# Fitting a minibinder to a GNAT family N-acetyltransferase

A tyrosine on a loop of the target, a GNAT family N-acetyltransferase from Actinomycetes, lay against two helices of a 92-residue minibinder. Nothing was measured at the bench: all structures and binding effects described here were computed.

Target sequence: MASPTIHAAPLADLGALDVHDLYKLRVDVFVHEQDCPYAEIDEVDAAPTTLHYRALYDGGLAGTLRLFPSSAHGGVMHIGRVVTSPQFRGQGVAGRLIEKAIADAGDTPIEIGAQSYLEDWYGRFGFVRCGDEYLDERIPHIPMRREPLQH

Starting binder: MTEEAREKALEALSKLLKLLSKNGFFEKPENQEIRTRLVNLYLGNEEAKMTLRQFQLITVSIHESPFFKKHKKKLNEYFAIIHEQLDGGTER

This is the structural model for those sequences.
């Protein structure tokens, strides 16, 4: 399978049907499939500093994530809302999206709230555990942070 | 292509089932439904499709087992491979 094309843009720069596809995917997976009772669509989505990533194949939207400034730490970006379309699962789409976000972040550190069993997986991209395990909807999570290369 | 990723996930799932069985996890009555769900996932049974949420809750039950610490690295590796097949859509 060829690599996807990855597009990154603020929400306001997307066409209405692109926004529809992005939100439908997030709602279908997080709300319908996973029964997570969160406010899925929030004010972070609309912020001009938030980049929405879309992995695209000829068959449509394969996955998405958002990259936005951390509310907790100045000068740090956060990755969230990582989701892969059911028909594209198991093809490394999430990893490609994360690699693109890392490249775009450049010398800016990135943080995530990772499911604990994904620690080594995120480690392949340079993320390191940076705090205590916590529960999110009963699932163990750890905070992780990727520092850009430094000496 | 999904075929290579599917084979990797099936291998991880087979190893997970063997490790759980070897450590007596499925001998406990409360874990019988977990065995059924993992076997159906391995067989690709559309009637008993597993959501990522359901899988995540299974990993919690395994995490609470007394043998988890001894096998943590292997178990988390299997969990991560299977997770990728079910979608990584829980990061916020």
């Amino acid at each position: 399978m060829a690599s996807p094309t990855i597009h990154a843009a603020p929400l306001a720069d997307l066409g209405a049907l692109d926004v529809h596809d992005l939100y439908k995917l997030r709602v279908d997976v997080f709300v319908h499939e996973q029964d997570c009772p969160y406010a899925e669509i929030d004010e972070v989505d609309a912020a001009p500093t938030t980049l929405h990533y879309r992995a695209l194949y000829d068959g449509g939207l394969a996955g998405t994530l958002r990259l936005f400034p951390s509310s907790a730490h100045g000068g740090v970006m956060h990755i969230g809302r990582v989701v892969t379309s059911p028909q594209f699962r198991g093809q490394g789409v999430a990893g490609r999206l994360i690699e693109k976000a890392i490249a775009d972040a450049g010398d800016t550190p990135i943080e995530i709230g990772a499911q604990s069993y994904l620690e080594d997986w995120y480690g392949r991209f340079g993320f390191v555990r940076c705090g205590d395990e916590y529960l999110d909807e009963r699932i163990p999570h750890i905070p992780m942070r990727r520092e850009p290369l430094q000496h | 292509m999904t075929e290579e990723a599917r084979e990797k996930a099936l291998e991880a799932l087979s190893k997970l089932l063997k490790l759980l069985s070897k450590n007596g996890f499925f001998e406990k009555p409360e874990n019988q439904e977990i065995r059924t769900r993992l076997v159906n996932l391995y067989l690709g049974n559309e009637e008993a499709k597993m959501t990522l949420r359901q899988f995540q809750l299974i990993t919690v039950s395994i995490h609470e087992s007394p043998f988890f610490k001894k096998h943590k690295k292997k178990l988390n590796e299997y969990f991560a491979i299977i997770h990728e097949q079910l979608d990584g859509g829980t990061e916020r």

That tyrosine, target Y117, met the binder's third and fourth helices. Helix 3 also lay along the target's E137, R138 and I139, while the binder's C-terminal tail paired its backbone with the target strand carrying R81 and V82. Each variant was built on the best design so far, called the working design, and compared with it. Swaps always refer to binder residues.

## Around helix 3 and the tail

The T51S variant was predicted to bind about as strongly as the starting design. In the loop before helix 3, threonine had rested against target E33, which the smaller serine only grazed. Binder E91 gained a hydrogen bond to the backbone of target Q115, but the swap was not kept.

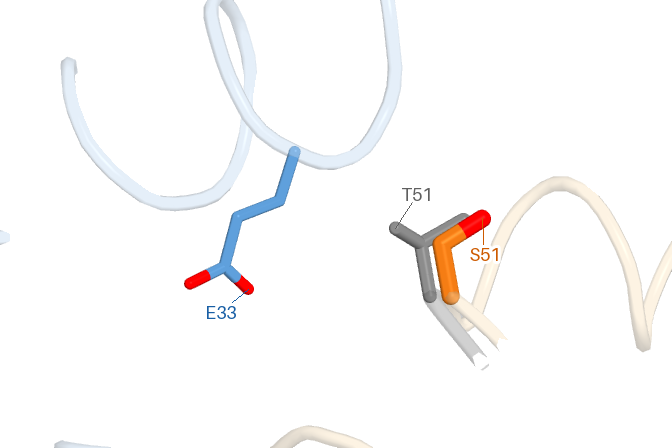
T51S beside target E33, with the old side chain in gray, the new one in orange and the target in blue. Dashes in these pictures mark polar contacts in a single prediction; the text follows the consensus of the predictions, so the two can differ.

When G89I was modeled, the stability of the complex was essentially unaffected. This tail glycine had made a backbone hydrogen bond with target V82, whereas isoleucine nestled against target A94, L118 and W121. The new nonpolar contact may have merely offset the lost bond, and the working design stayed as it was.

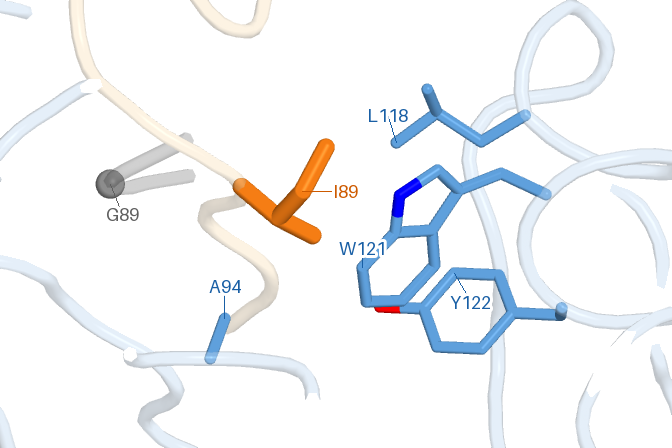
G89I with target A94, L118, W121 and Y122, the old binder laid onto the new pose.

Swapped into the working design, L52S+G88L made little difference to predicted binding and was dropped. Serine in helix 3 gave up most of leucine's contact with target Q34, and the new tail leucine found no lasting partner. Extra hydrophobic bulk generally offers little unless it becomes buried.

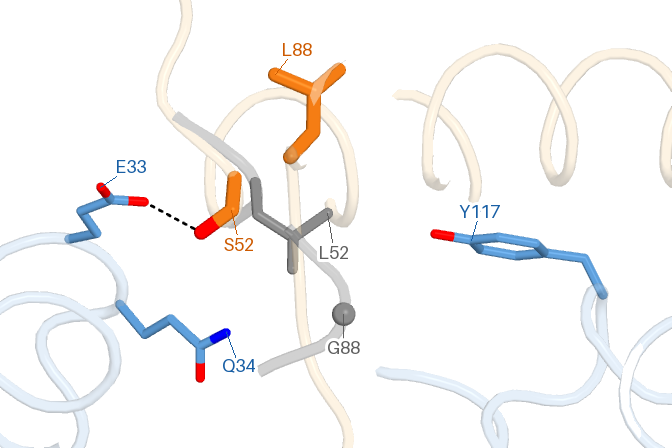
L52S+G88L with target E33, Q34 and Y117.

Following F55V+L57R, the complex was predicted to be far less stable, and the pair was discarded. In helix 3, F55 had only brushed target Y117, while L57 had leaned on target R138 and I139. The variant could not be placed reliably. An arginine beside R138 may have been repelled, though neither swap was tried alone.

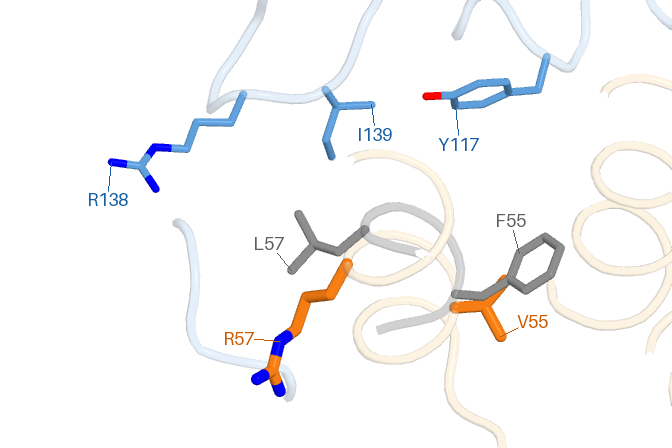
F55V+L57R with target Y117, R138 and I139.

## The helical face toward the target's loops

The H63R variant gained predicted binding strength and became the working design. Histidine at this helix 3 position had held no steady contact, but arginine formed a salt bridge with target E133 and lay against target P140. Its length and positive charge probably let it engage an acid that histidine had left unused.

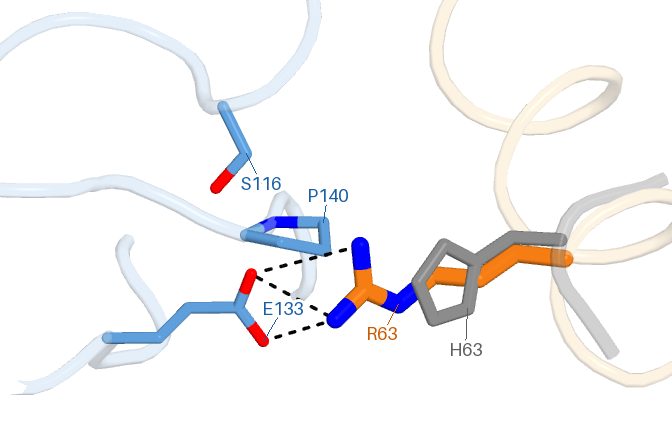
H63R with target S116, E133 and P140.

When T59K was modeled, the complex was severely destabilized, so threonine stayed. It had sat against target Y117 from helix 3, and the lysine variant had no dependable bound arrangement. A long, charged side chain may have been hard to accommodate where a compact one met the ring.

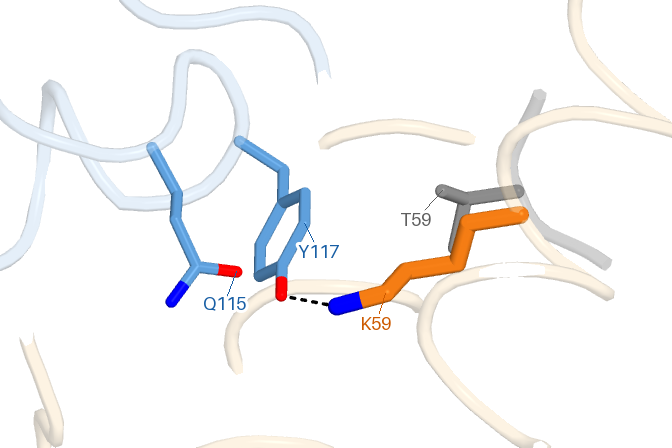
T59K with target Q115 and Y117.

Introduced into the working design, H83I sharply impaired predicted binding and was rejected. From helix 4, histidine had hydrogen-bonded to target Y117 and pressed against both it and L118. The variant's placement was uncertain, but isoleucine has neither a flat ring nor a side-chain hydrogen-bonding group, and either loss could have mattered.

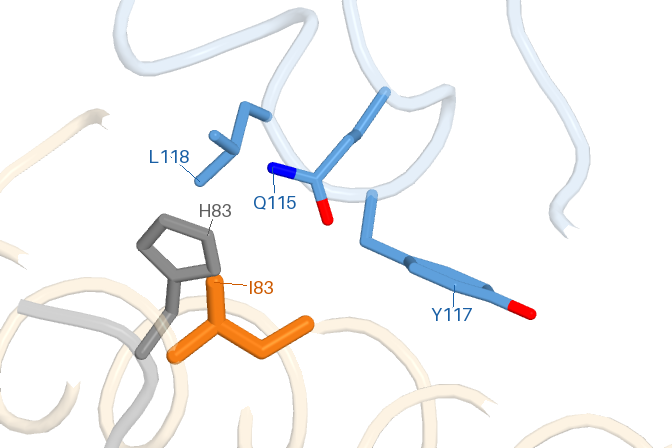
H83I with target Q115, Y117 and L118.

After L52S+Q56Y, the computed complex was much less stable, and neither swap was retained. In the working design, L52 had only skimmed the target, whereas Q56 had hydrogen-bonded to target Q115 and touched I139. No trustworthy structure emerged for the variant. Since L52S had been tolerated in another pairing, the bulky tyrosine was the likelier cause, though it was not isolated.

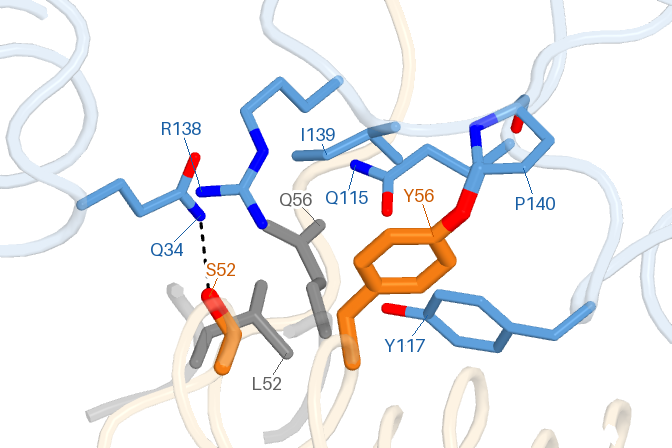
L52S+Q56Y with target residues including Q34, Q115, Y117 and I139.

## The tail against the target's strands

The G89I+E91L variant was predicted to bind more strongly, and both swaps joined R63 in the working design. I89 traded glycine's backbone hydrogen bond, by then made with target Q34, for contact with target L118 and W121. L91 lost glutamate's hydrogen bond to target Y122 but settled among I79, V82, I112 and Y122, pairing its backbone with target R81 and V82.

This largely nonpolar pocket plausibly suited leucine better than a carboxylate, which is costly to bury. G89I alone had been neutral earlier, so the gain could have come from E91L or from the combination.

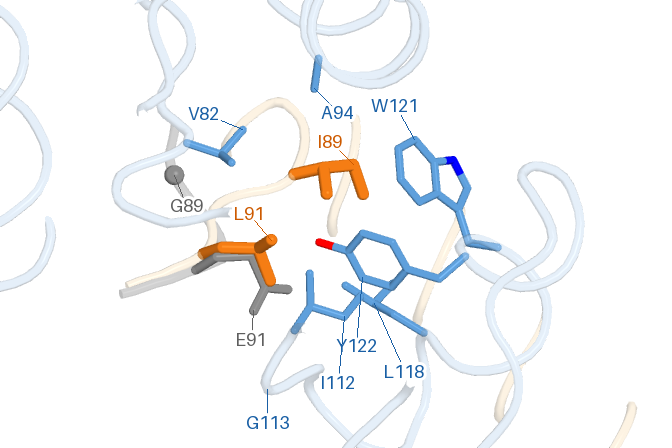
G89I+E91L with target residues including V82, I112, L118, W121 and Y122.

## Helix 3 beside the target's E137 loop

When R53K was modeled, the complex was about as stable as before, and arginine remained. It had hydrogen-bonded to the backbone of target E137 while lying near the like-charged target R138. Lysine made a salt bridge with E137 instead, apparently an even exchange.

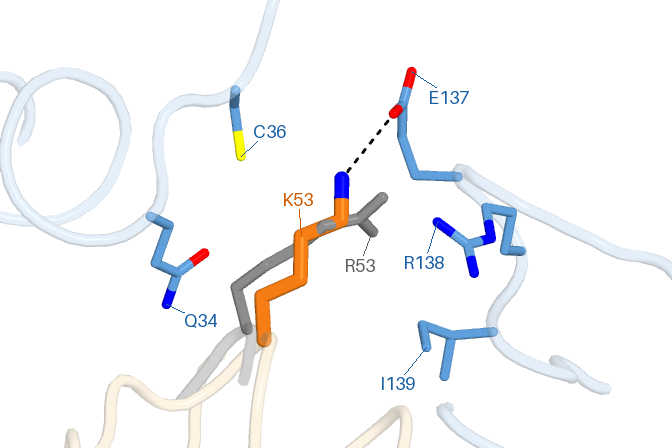
R53K with target residues including E137, R138 and I139.

Placed in the working design, T51R+V60F greatly weakened predicted binding and was set aside. R51 lay against target E33, and F60 in helix 3 met target R138, where valine had lightly touched R138, I139 and P140. The tail lost contacts with target T84 and F30, but other contacts formed. These shifts neither explained so large a loss nor singled out a swap.

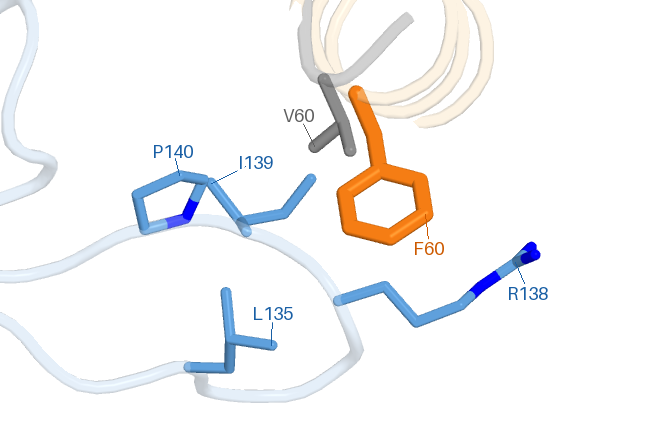
V60F with target L135, R138, I139 and P140.

## Along helix 4

Following A80Y, the modeled complex was less stable, so alanine was kept. It had scarcely reached target Y117 and L118, whereas tyrosine met target W121. Binder G88 and T90 meanwhile lost their respective contacts with target T84 and F30, suggesting that making room for the ring disturbed the tail.

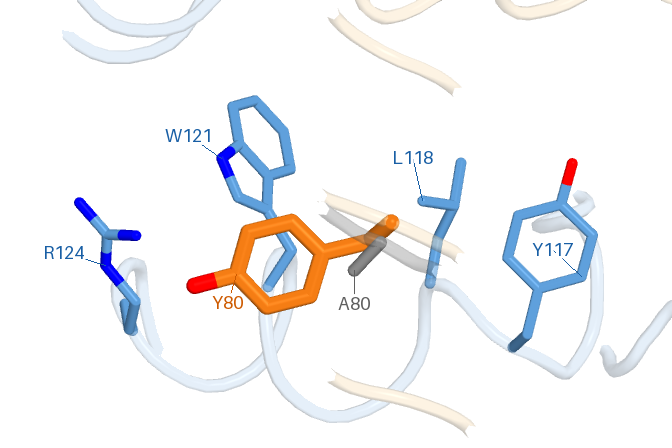
A80Y with target Y117, L118, W121 and R124.

The R53M+H83R variant lost a great deal of predicted binding strength and went no further. It replaced the side chains that had hydrogen-bonded to the target's E137 backbone and to Y117, and its binding geometry was unresolved. The result echoed H83I, consistent with a need for histidine there, although R53M may have contributed.

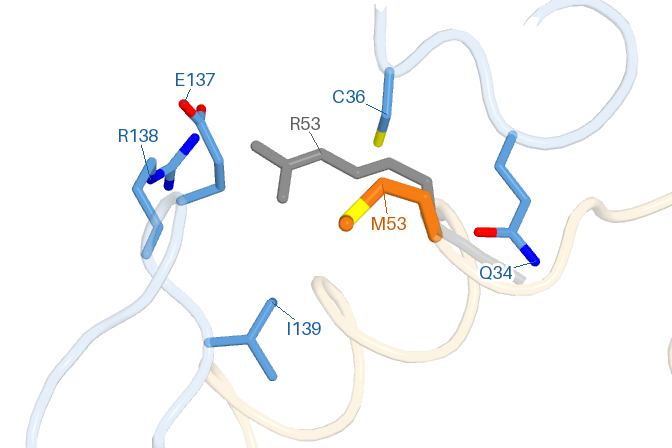
R53M with target residues including E137, R138 and I139, the variant laid onto the earlier design's pose.

When D87Y was modeled, the complex was greatly stabilized, and the swap entered the working design. At the end of helix 4, aspartate had made a salt bridge with target R89 and a hydrogen bond with Q34, but had sat close to the target's acidic E33. Tyrosine bonded to R89 only through backbone, while binder E84 gained a hydrogen bond and close contact with target W121. Relief of charge repulsion may have helped, though the contacts did not fully explain the size of the gain.

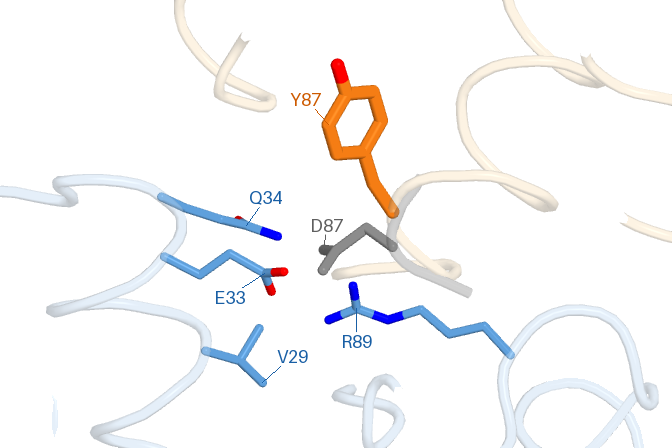
D87Y with target V29, E33, Q34 and R89.

Swapped into this design, Y87F left predicted binding about the same, and tyrosine was retained. Phenylalanine preserved the backbone hydrogen bond with target R89, implying that the tyrosine hydroxyl contributed little.

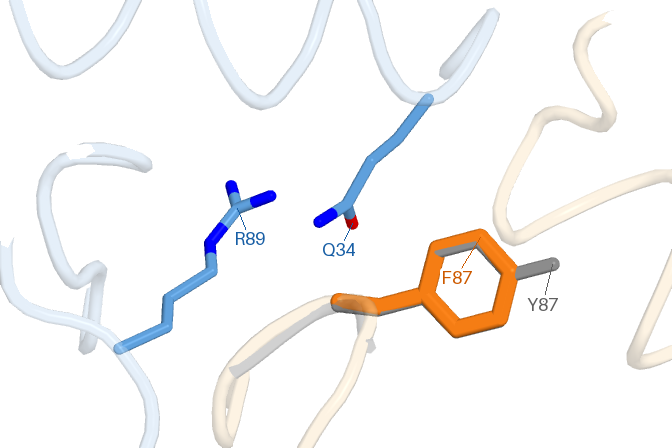
Y87F with target Q34 and R89.

Following Q85T, the complex was predicted to be about equally stable, and the swap was not adopted. Glutamine and threonine alike made only glancing contact with target R89 and G90, which probably left this helix 4 position little influence.

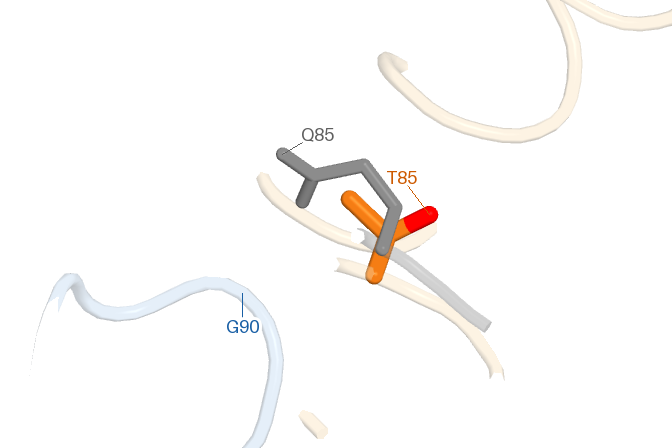
Q85T beside target G90.

## The interface as a whole

The best design carried H63R+D87Y+G89I+E91L. It was predicted to bind far better than the starting binder, and its interface was modeled with confidence.

Final binder: MTEEAREKALEALSKLLKLLSKNGFFEKPENQEIRTRLVNLYLGNEEAKMTLRQFQLITVSIRESPFFKKHKKKLNEYFAIIHEQLYGITLR

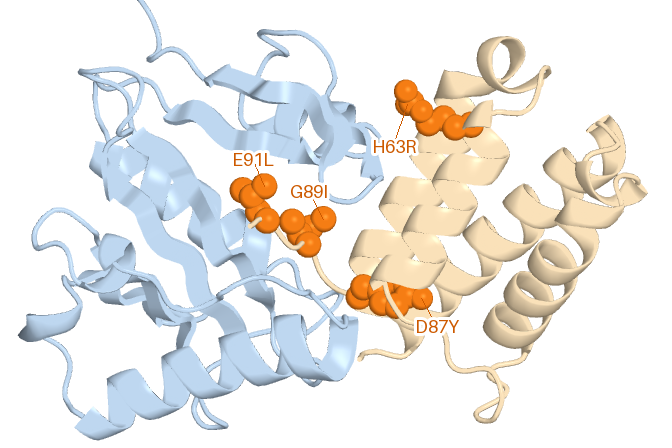
The final complex, with the target in pale blue, the binder in pale orange and side chains changed from the start as orange spheres.

The predictions favored a binder that surrounded target Y117 with Q56, N76, F79 and H83, keeping a compact threonine nearby at 59. Along helix 3, they favored a nonpolar L57 against target R138 and I139, arginine or lysine at 53 for target E137, and arginine at 63 to reach target E133. In the tail, the preferred pairing was aliphatic: I89 against target L118 and W121, with L91 in the pocket beside target Y122 and its backbone bonded to the target strand. At binder position 87, an uncharged aromatic did much better than aspartate.

The swaps to avoid, by these predictions, were those that replaced H83, put lysine at 59 or put tyrosine at 80. Large rings at 56 or 60 and arginine at 57 were also suspect, although each was seen only alongside another swap.